Side-chain swaps in a minibinder against an acyl-CoA thioesterase

The target is an acyl-CoA thioesterase from Bacteroidota: MLWHDTQLRVRYADTDQMGYVYYGKYAEYFEVGRVELIRHLGIPYTQIEAQGIMMPVAELHIAYKVPARYDELLRIRSCIPESPRGSLLTTYEVYKEQGELSATGEVRLAFIDMQRQRPVRVPDFILQAVSKHWPAGA

The starting binder, our first baseline: MLRRAHLVRMEDPSTRVLAEIIDENVAIFEEENGGPVDEEIHVYIKSRPIPGPDNPDERFFLVIKLVATDEEDRRRRQ

This is the structural model for those sequences.
């Protein structure tokens, strides 16, 4: 599997009046982690769009464990657990600064050819980047 | 175990839109259950393109489901 850790400090705008991160904000944290994981593979996310590929969310699951609060430094562990074929599966663990697990997530993204407006298999440049970085003996 | 399910049609299931839908539905879920729940909240979303020529504002079906349960209850009921 492939994985990458990204740090993010909770902003005031991310939190309610009690100082807890809004539930929906975690989906945005997953996107931050995903963008940085794919950048780690050598692909800026904007390059995917420049190649005419859209990646809409097809499935999302979030399990909310322990709330995060304003000004905490979070660690988002993002993972590609399996080589993509017809979709990209990503998984997430969001850790609070003290090491507590705040939430977990799974996001499955489709690959859509923007010009033809229909699903495609994983683009070769993505598959090659995943293959190049896949751990030996994984 | 507490449950809510809601169907929506939308232009694009972007992350920002999903975040808004999650917050809206959690607020309704908590209100319907008398306030914050003690159990673990799980959010599930599925989206699919709507086939056909048509309405750019309604290009995807999305179902959001919220479940409040503990881990052992969830395992036994899956």
């Amino acid at each position: 599997m492939l994985w990458h850790d990204t740090q993010l400090r909770v902003r005031y705008a991310d939190t309610d009046q009690m100082g807890y991160v809004y539930y929906g904000k975690y989906a945005e944290y997953f996107e931050v982690g995903r963008v940085e994981l794919i950048r780690h593979l050598g692909i800026p996310y904007t390059q995917i769009e420049a190649q005419g590929i859209m990646m809409p969310v097809a499935e999302l699951h979030i399990a909310y464990k322990v709330p995060a609060r304003y000004d905490e430094l979070l660690r988002i562990r993002s993972c590609i657990p399996e080589s993509p074929r017809g979709s990209l599966l990503t998984t997430y663990e969001v850790y609070k600064e003290q090491g507590e697990l705040s939430a977990t997530g799974e996001v499955r993204l489709a690959f859509i050819d923007m010009q033809r407006q229909r699903p495609v298999r994983v683009p070769d440049f993505i598959l090659q980047a995943v293959s190049k970085h896949w751990p030996a003996g994984a | 175990m507490l449950r809510r399910a809601h169907l929506v049609r939308m232009e694009d299931p972007s992350t920002r839109v999903l975040a808004e839908i999650i917050d809206e539905n959690v607020a309704i879920f908590e209100e319907e259950n008398g306030g914050p729940v003690d159990e673990e909240i799980h959010v599930y979303i599925k989206s699919r393109p709507i086939p056909g020529p048509d309405n750019p504002d309604e290009r995807f079906f999305l179902v959001i489901k919220l479940v409040a349960t503990d881990e052992e209850d969830r395992r036994r009921r899956q």

All structures and binding effects here were computed, not measured.

1. We began with R16Q, D23N and E40L. Binder Arg16 grazed target Glu28, Asp23 hydrogen-bonded to the target backbone at Tyr23 and Gly24, and Glu40 formed a salt bridge with target Lys65. Once these swaps were introduced, predicted binding weakened sharply. The salt bridge and the bond to Tyr23 disappeared, and their combined loss may have mattered.

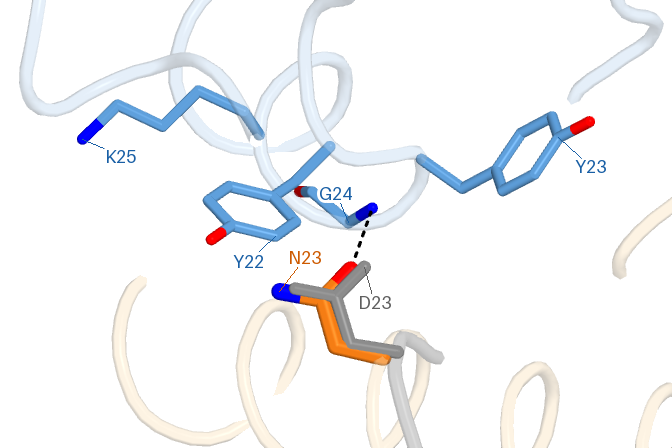
D23N beside target Tyr23 and Gly24, with the old side chain gray, the new orange and target residues blue. These views use one predicted model apiece and draw its polar contacts as dashes; a bond that most other predictions lack is treated as absent in the text.

2. Next came S47Y and P49L in the binder's second strand. Ser47 hydrogen-bonded to the target backbone at Val57 and Ala58; Pro49 had no steady contact. The predicted affinity exceeded the baseline's, so both swaps were carried forward. Tyr47 kept the Ala58 bond and rested against that residue, while binder Leu18 and Ile22 reached target Leu60. The added nonpolar contact may have helped.

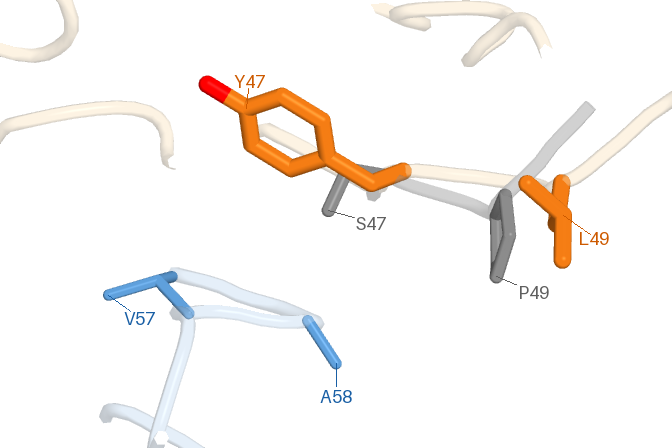
S47Y and P49L, with target Val57 and Ala58.

3. D23F, E30M and Y44D replaced the backbone-binding Asp23, a glutamate skimming target Tyr23, and a tyrosine lying against and bonded to target His61. The computed effect on binding was strongly detrimental. Asp44 retained the His61 contacts and Met30 met target Tyr23, but Phe23 leaned on target Tyr22 instead of bonding to the backbone. A ring may poorly suit that polar spot.

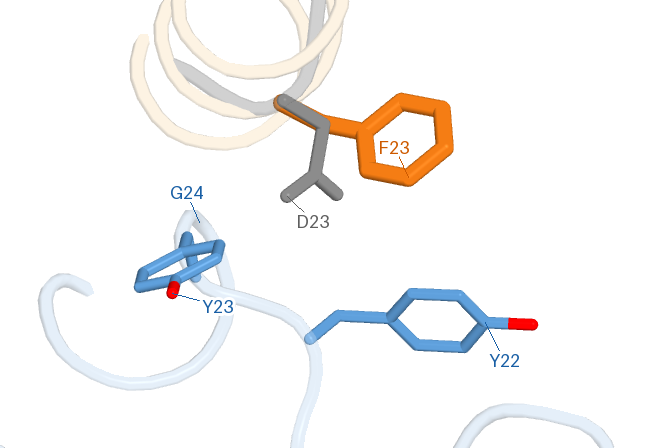
D23F near target Tyr22, Tyr23 and Gly24.

4. E30I and Y47A changed Glu30, at the fringe of target Tyr23, and Tyr47, against target Ala58. The prediction for binding was unfavorable. Ala47 kept only the backbone bond, and binder Leu18 and Ile22 left target Leu60. Ile30 added no firm contact, and neither swap could be singled out.

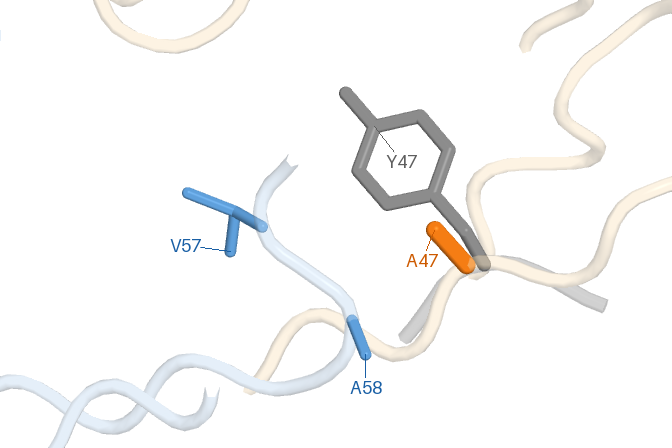
Y47A beside target Val57 and Ala58.

5. We turned to R16L, A19P and K46E. Arg16 brushed target Glu28, Ala19 sat against target Gly24 and Glu28, and Lys46 lay along target Glu59. With these swaps, the modelled interaction weakened greatly. Glu46 faced a like charge, and binder Thr15 lost several contacts, including its hydrogen bond to target Glu31. Repulsion and a proline-distorted helix were both plausible causes.

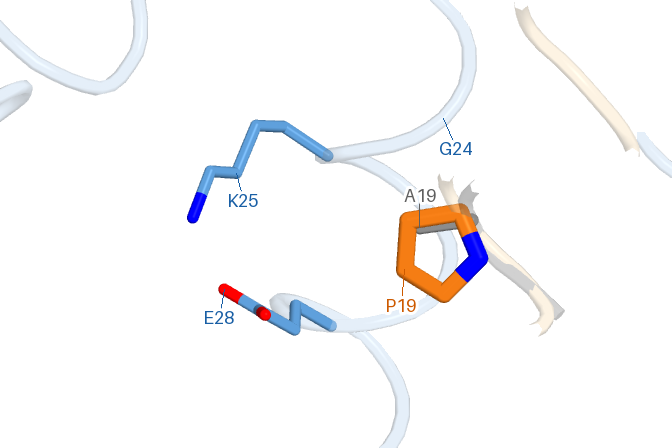
A19P with target Gly24, Lys25 and Glu28.

6. E30I was paired with H42S. Glu30 was peripheral, whereas His42 hydrogen-bonded to target His61 and nestled against it and target Ala63. The predicted affinity trailed far behind the baseline's. Ile30 had no steady contact, and Ser42 only skimmed the target strand, perhaps being too short to cover it.

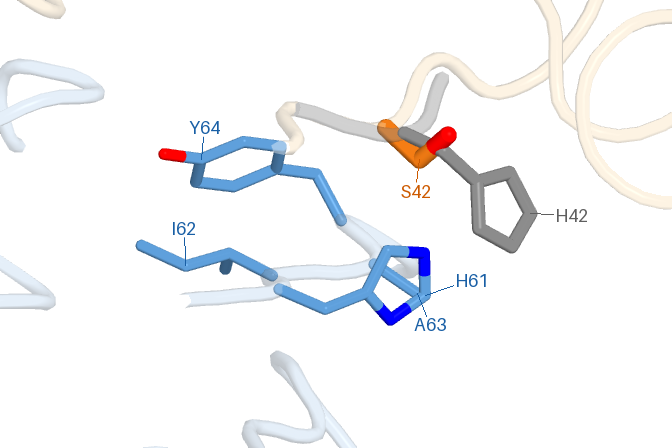
H42S along target His61 to Tyr64.

7. Then came T15A, E30L and Y47S. Thr15 touched target Ala27, Glu28 and Glu31, hydrogen-bonding to the last; Glu30 grazed target Tyr23, and Tyr47 covered target Ala58. The predicted effect was severely detrimental. Ala15 lost Ala27 and the hydrogen bond. Ser47 regained its bond to target Val57, but the binder's helix left target Leu60. Thinner packing was a possible explanation.

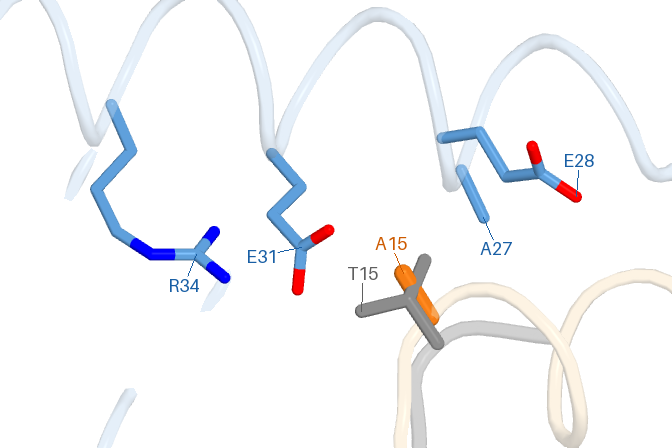
T15A facing target Ala27, Glu28, Glu31 and Arg34.

8. D23S and Y44Q altered the binder's links to the target's Tyr23–Gly24 backbone and His61. The computed verdict on binding was very unfavorable. Ser23 bonded only to Gly24, and Gln44 scarcely reached His61. Loosening the helix and strand together may have been too costly.

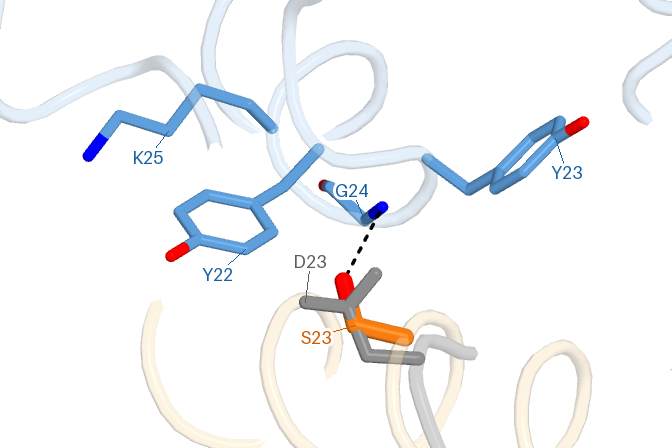
D23S beside target Tyr22 to Lys25.

9. We next saw H6E, P13F and Y47A. His6 had no steady contact, Pro13 brushed target Pro56, and Tyr47 lay against target Ala58. Once these swaps were made, predicted binding strengthened, and this design became the baseline. Phe13 lightly touched target Met54, Pro56 and Val57, while Ala47 kept its backbone bond. Binder Met10 reached target Gln117, and binder Phe61 reached Pro56. That wider coverage may have helped, and Tyr47 was evidently dispensable here.

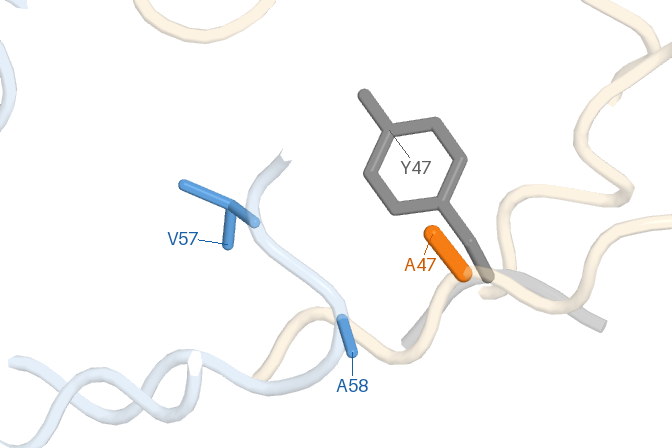
Y47A with target Val57 and Ala58.

10. T15V and F60Y changed the threonine bonded to target Glu31 and a phenylalanine without steady target contact. The predicted affinity roughly equalled the baseline's, and neither swap was kept. Tyr60 stayed clear of the target. Val15 lost the hydrogen bond but still touched target Ala27, Glu28 and Glu31, suggesting that shape mattered more than the hydroxyl.

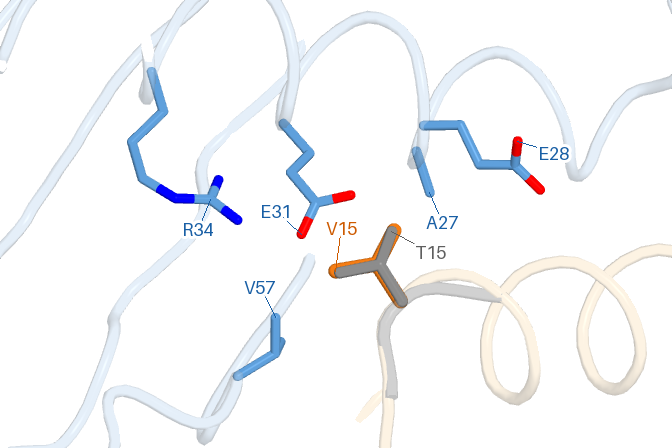
T15V with target Ala27, Glu28, Glu31 and Arg34.

11. Y44M and K46A followed. Tyr44 lay against and bonded to target His61, while Lys46 now only grazed target Ala58 and Glu59. The modelled effect on binding was about neutral, and the baseline stood. Met44 still covered His61, and binder Arg77 gained a hydrogen bond to it, perhaps compensating for the tyrosine's.

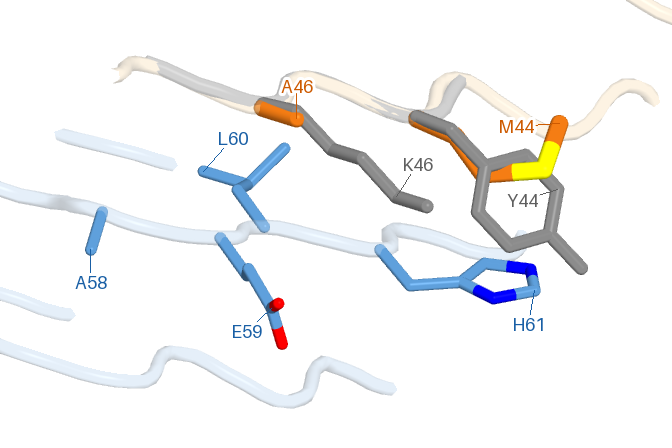
Y44M and K46A opposite target Ala58 to His61.

12. D23S returned with E40A and R59A. Asp23 held the target's Tyr23–Gly24 backbone, Glu40 paired with target Lys65, and Arg59 touched target Gln117. The prediction for binding was essentially neutral, so the baseline remained. Ser23 bonded only to Gly24, the salt bridge vanished, Ala59 still met Gln117, and binder Leu49 reached target Ile112. Similar polar losses had accompanied the first design's collapse, so they were apparently tolerable in some settings.

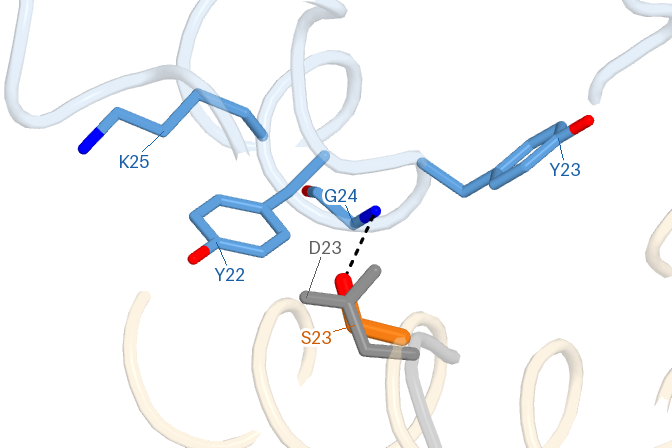
D23S near target Tyr23 and Gly24.

13. R16E and H42F replaced the arginine brushing target Glu28 and the histidine against target His61 and Ala63. With these swaps, the computed interaction weakened. Glu16 put a negative charge near Glu28, and Phe42 kept Ala63 but lost His61. Either change could have hurt.

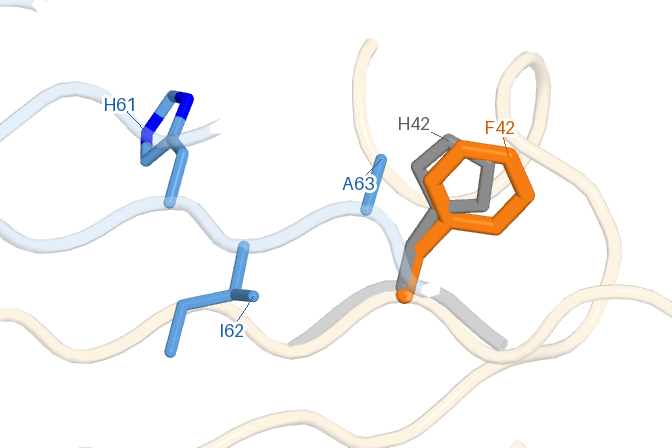
H42F beside target His61, Ile62 and Ala63.

14. A19M and I22L lay in the binder's first helix, where Ala19 touched target Gly24 and Glu28, and Ile22 touched target Tyr23, Gly24 and Leu60. The predicted affinity about matched the baseline's, which we kept. Met19 also reached target Lys25, and Leu22 traded Tyr23 for target Ile62. Gains and losses seemed to cancel.

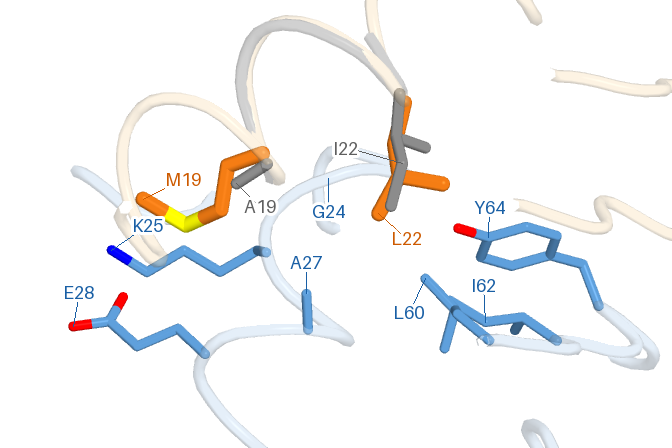
I22L and A19M with target Gly24, Lys25, Glu28, Leu60 and Ile62.

15. F13Y and E40V changed Phe13, lightly touching target Met54, Pro56 and Val57, and Glu40, paired with target Lys65. The predicted effect was strongly detrimental. Tyr13 bonded to the Val57 backbone, while Val40 moved onto target Tyr23 and Tyr64, against which binder Ile41 no longer rested. That displacement may have outweighed the new contacts.

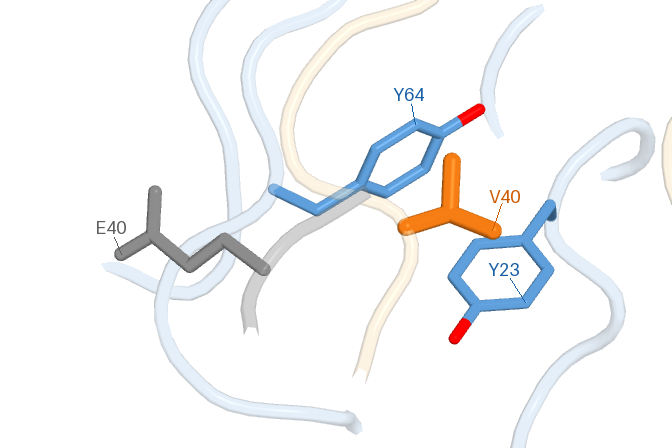
E40V near target Tyr23 and Tyr64, with the old binder laid onto the new pose.

16. A19I, H42D and R59Y altered residues touching target Gly24 and Glu28, His61 and Ala63, and Gln117, respectively. The computed verdict on binding was unfavorable. Ile19 and Asp42 preserved their predecessors' contacts, but Tyr59 lost Gln117, binder Thr15 lost target Ala27, and binder Ile22 lost target Leu60. A slightly unseated helix was one possible cause.

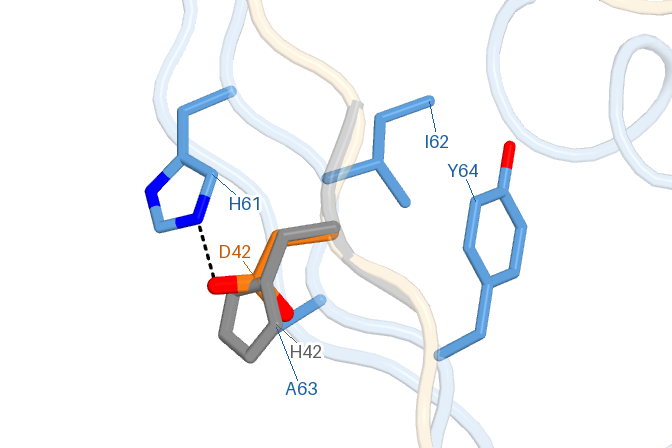
H42D along target His61 to Tyr64.

17. D23N, H42D and D57N changed Asp23 at the target's Tyr23–Gly24 backbone, His42 at target His61 and Ala63, and Asp57, which skimmed target Gln117. Once they were introduced, predicted binding weakened sharply. All three replacements kept those contacts, so the contacts did little to explain the drop.

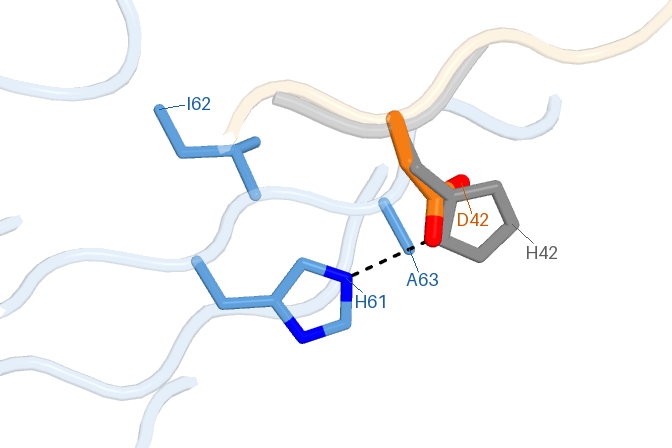
H42D with target His61, Ile62 and Ala63.

The best overall was the ninth design, carrying H6E, P13F, S47A and P49L, with a confidently modelled interface and far better predicted binding than the start: MLRRAELVRMEDFSTRVLAEIIDENVAIFEEENGGPVDEEIHVYIKARLIPGPDNPDERFFLVIKLVATDEEDRRRRQ

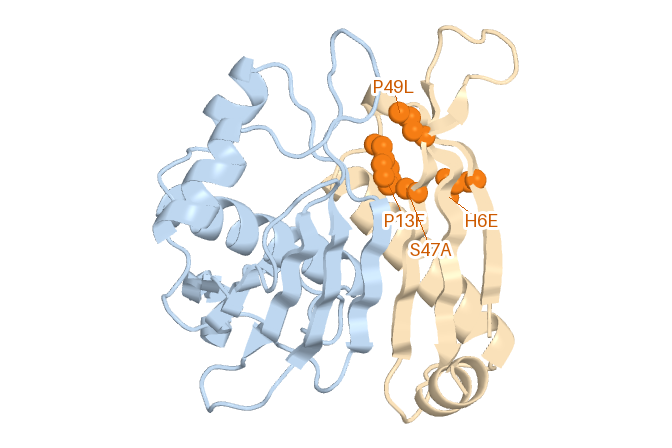
The final complex, with the target pale blue, the binder pale orange and side chains differing from the start as orange spheres.

So what did the predictions favor against this target? First, they favored a paired strand, with binder Ile41, Val43, Ile45 and Ala47 bonding backbone to backbone with target Tyr64, Ile62, Leu60 and Ala58. Histidine at 42 was the safest choice, since every design replacing it fared worse, though always with other swaps present. At 44, tyrosine or methionine served to cover target His61.

Second, they favored a snug helix: threonine or valine at binder position 15, alanine or methionine at 19, nonpolar side chains at 18, 22 and 26, and a small hydrogen-bonding residue at 23, preferably aspartate. At the edge, binder Met10, Phe13 and Phe61 supplied nonpolar coverage around target Met54 and Pro56, while the salt bridge from binder Glu40 appeared optional.

Designs were predicted to suffer when they placed acids near target Glu28 or Glu59, proline in the contacting helix, or larger nonpolar residues at binder positions 30 or 40. Because swaps always came in groups, these warnings remained inferences.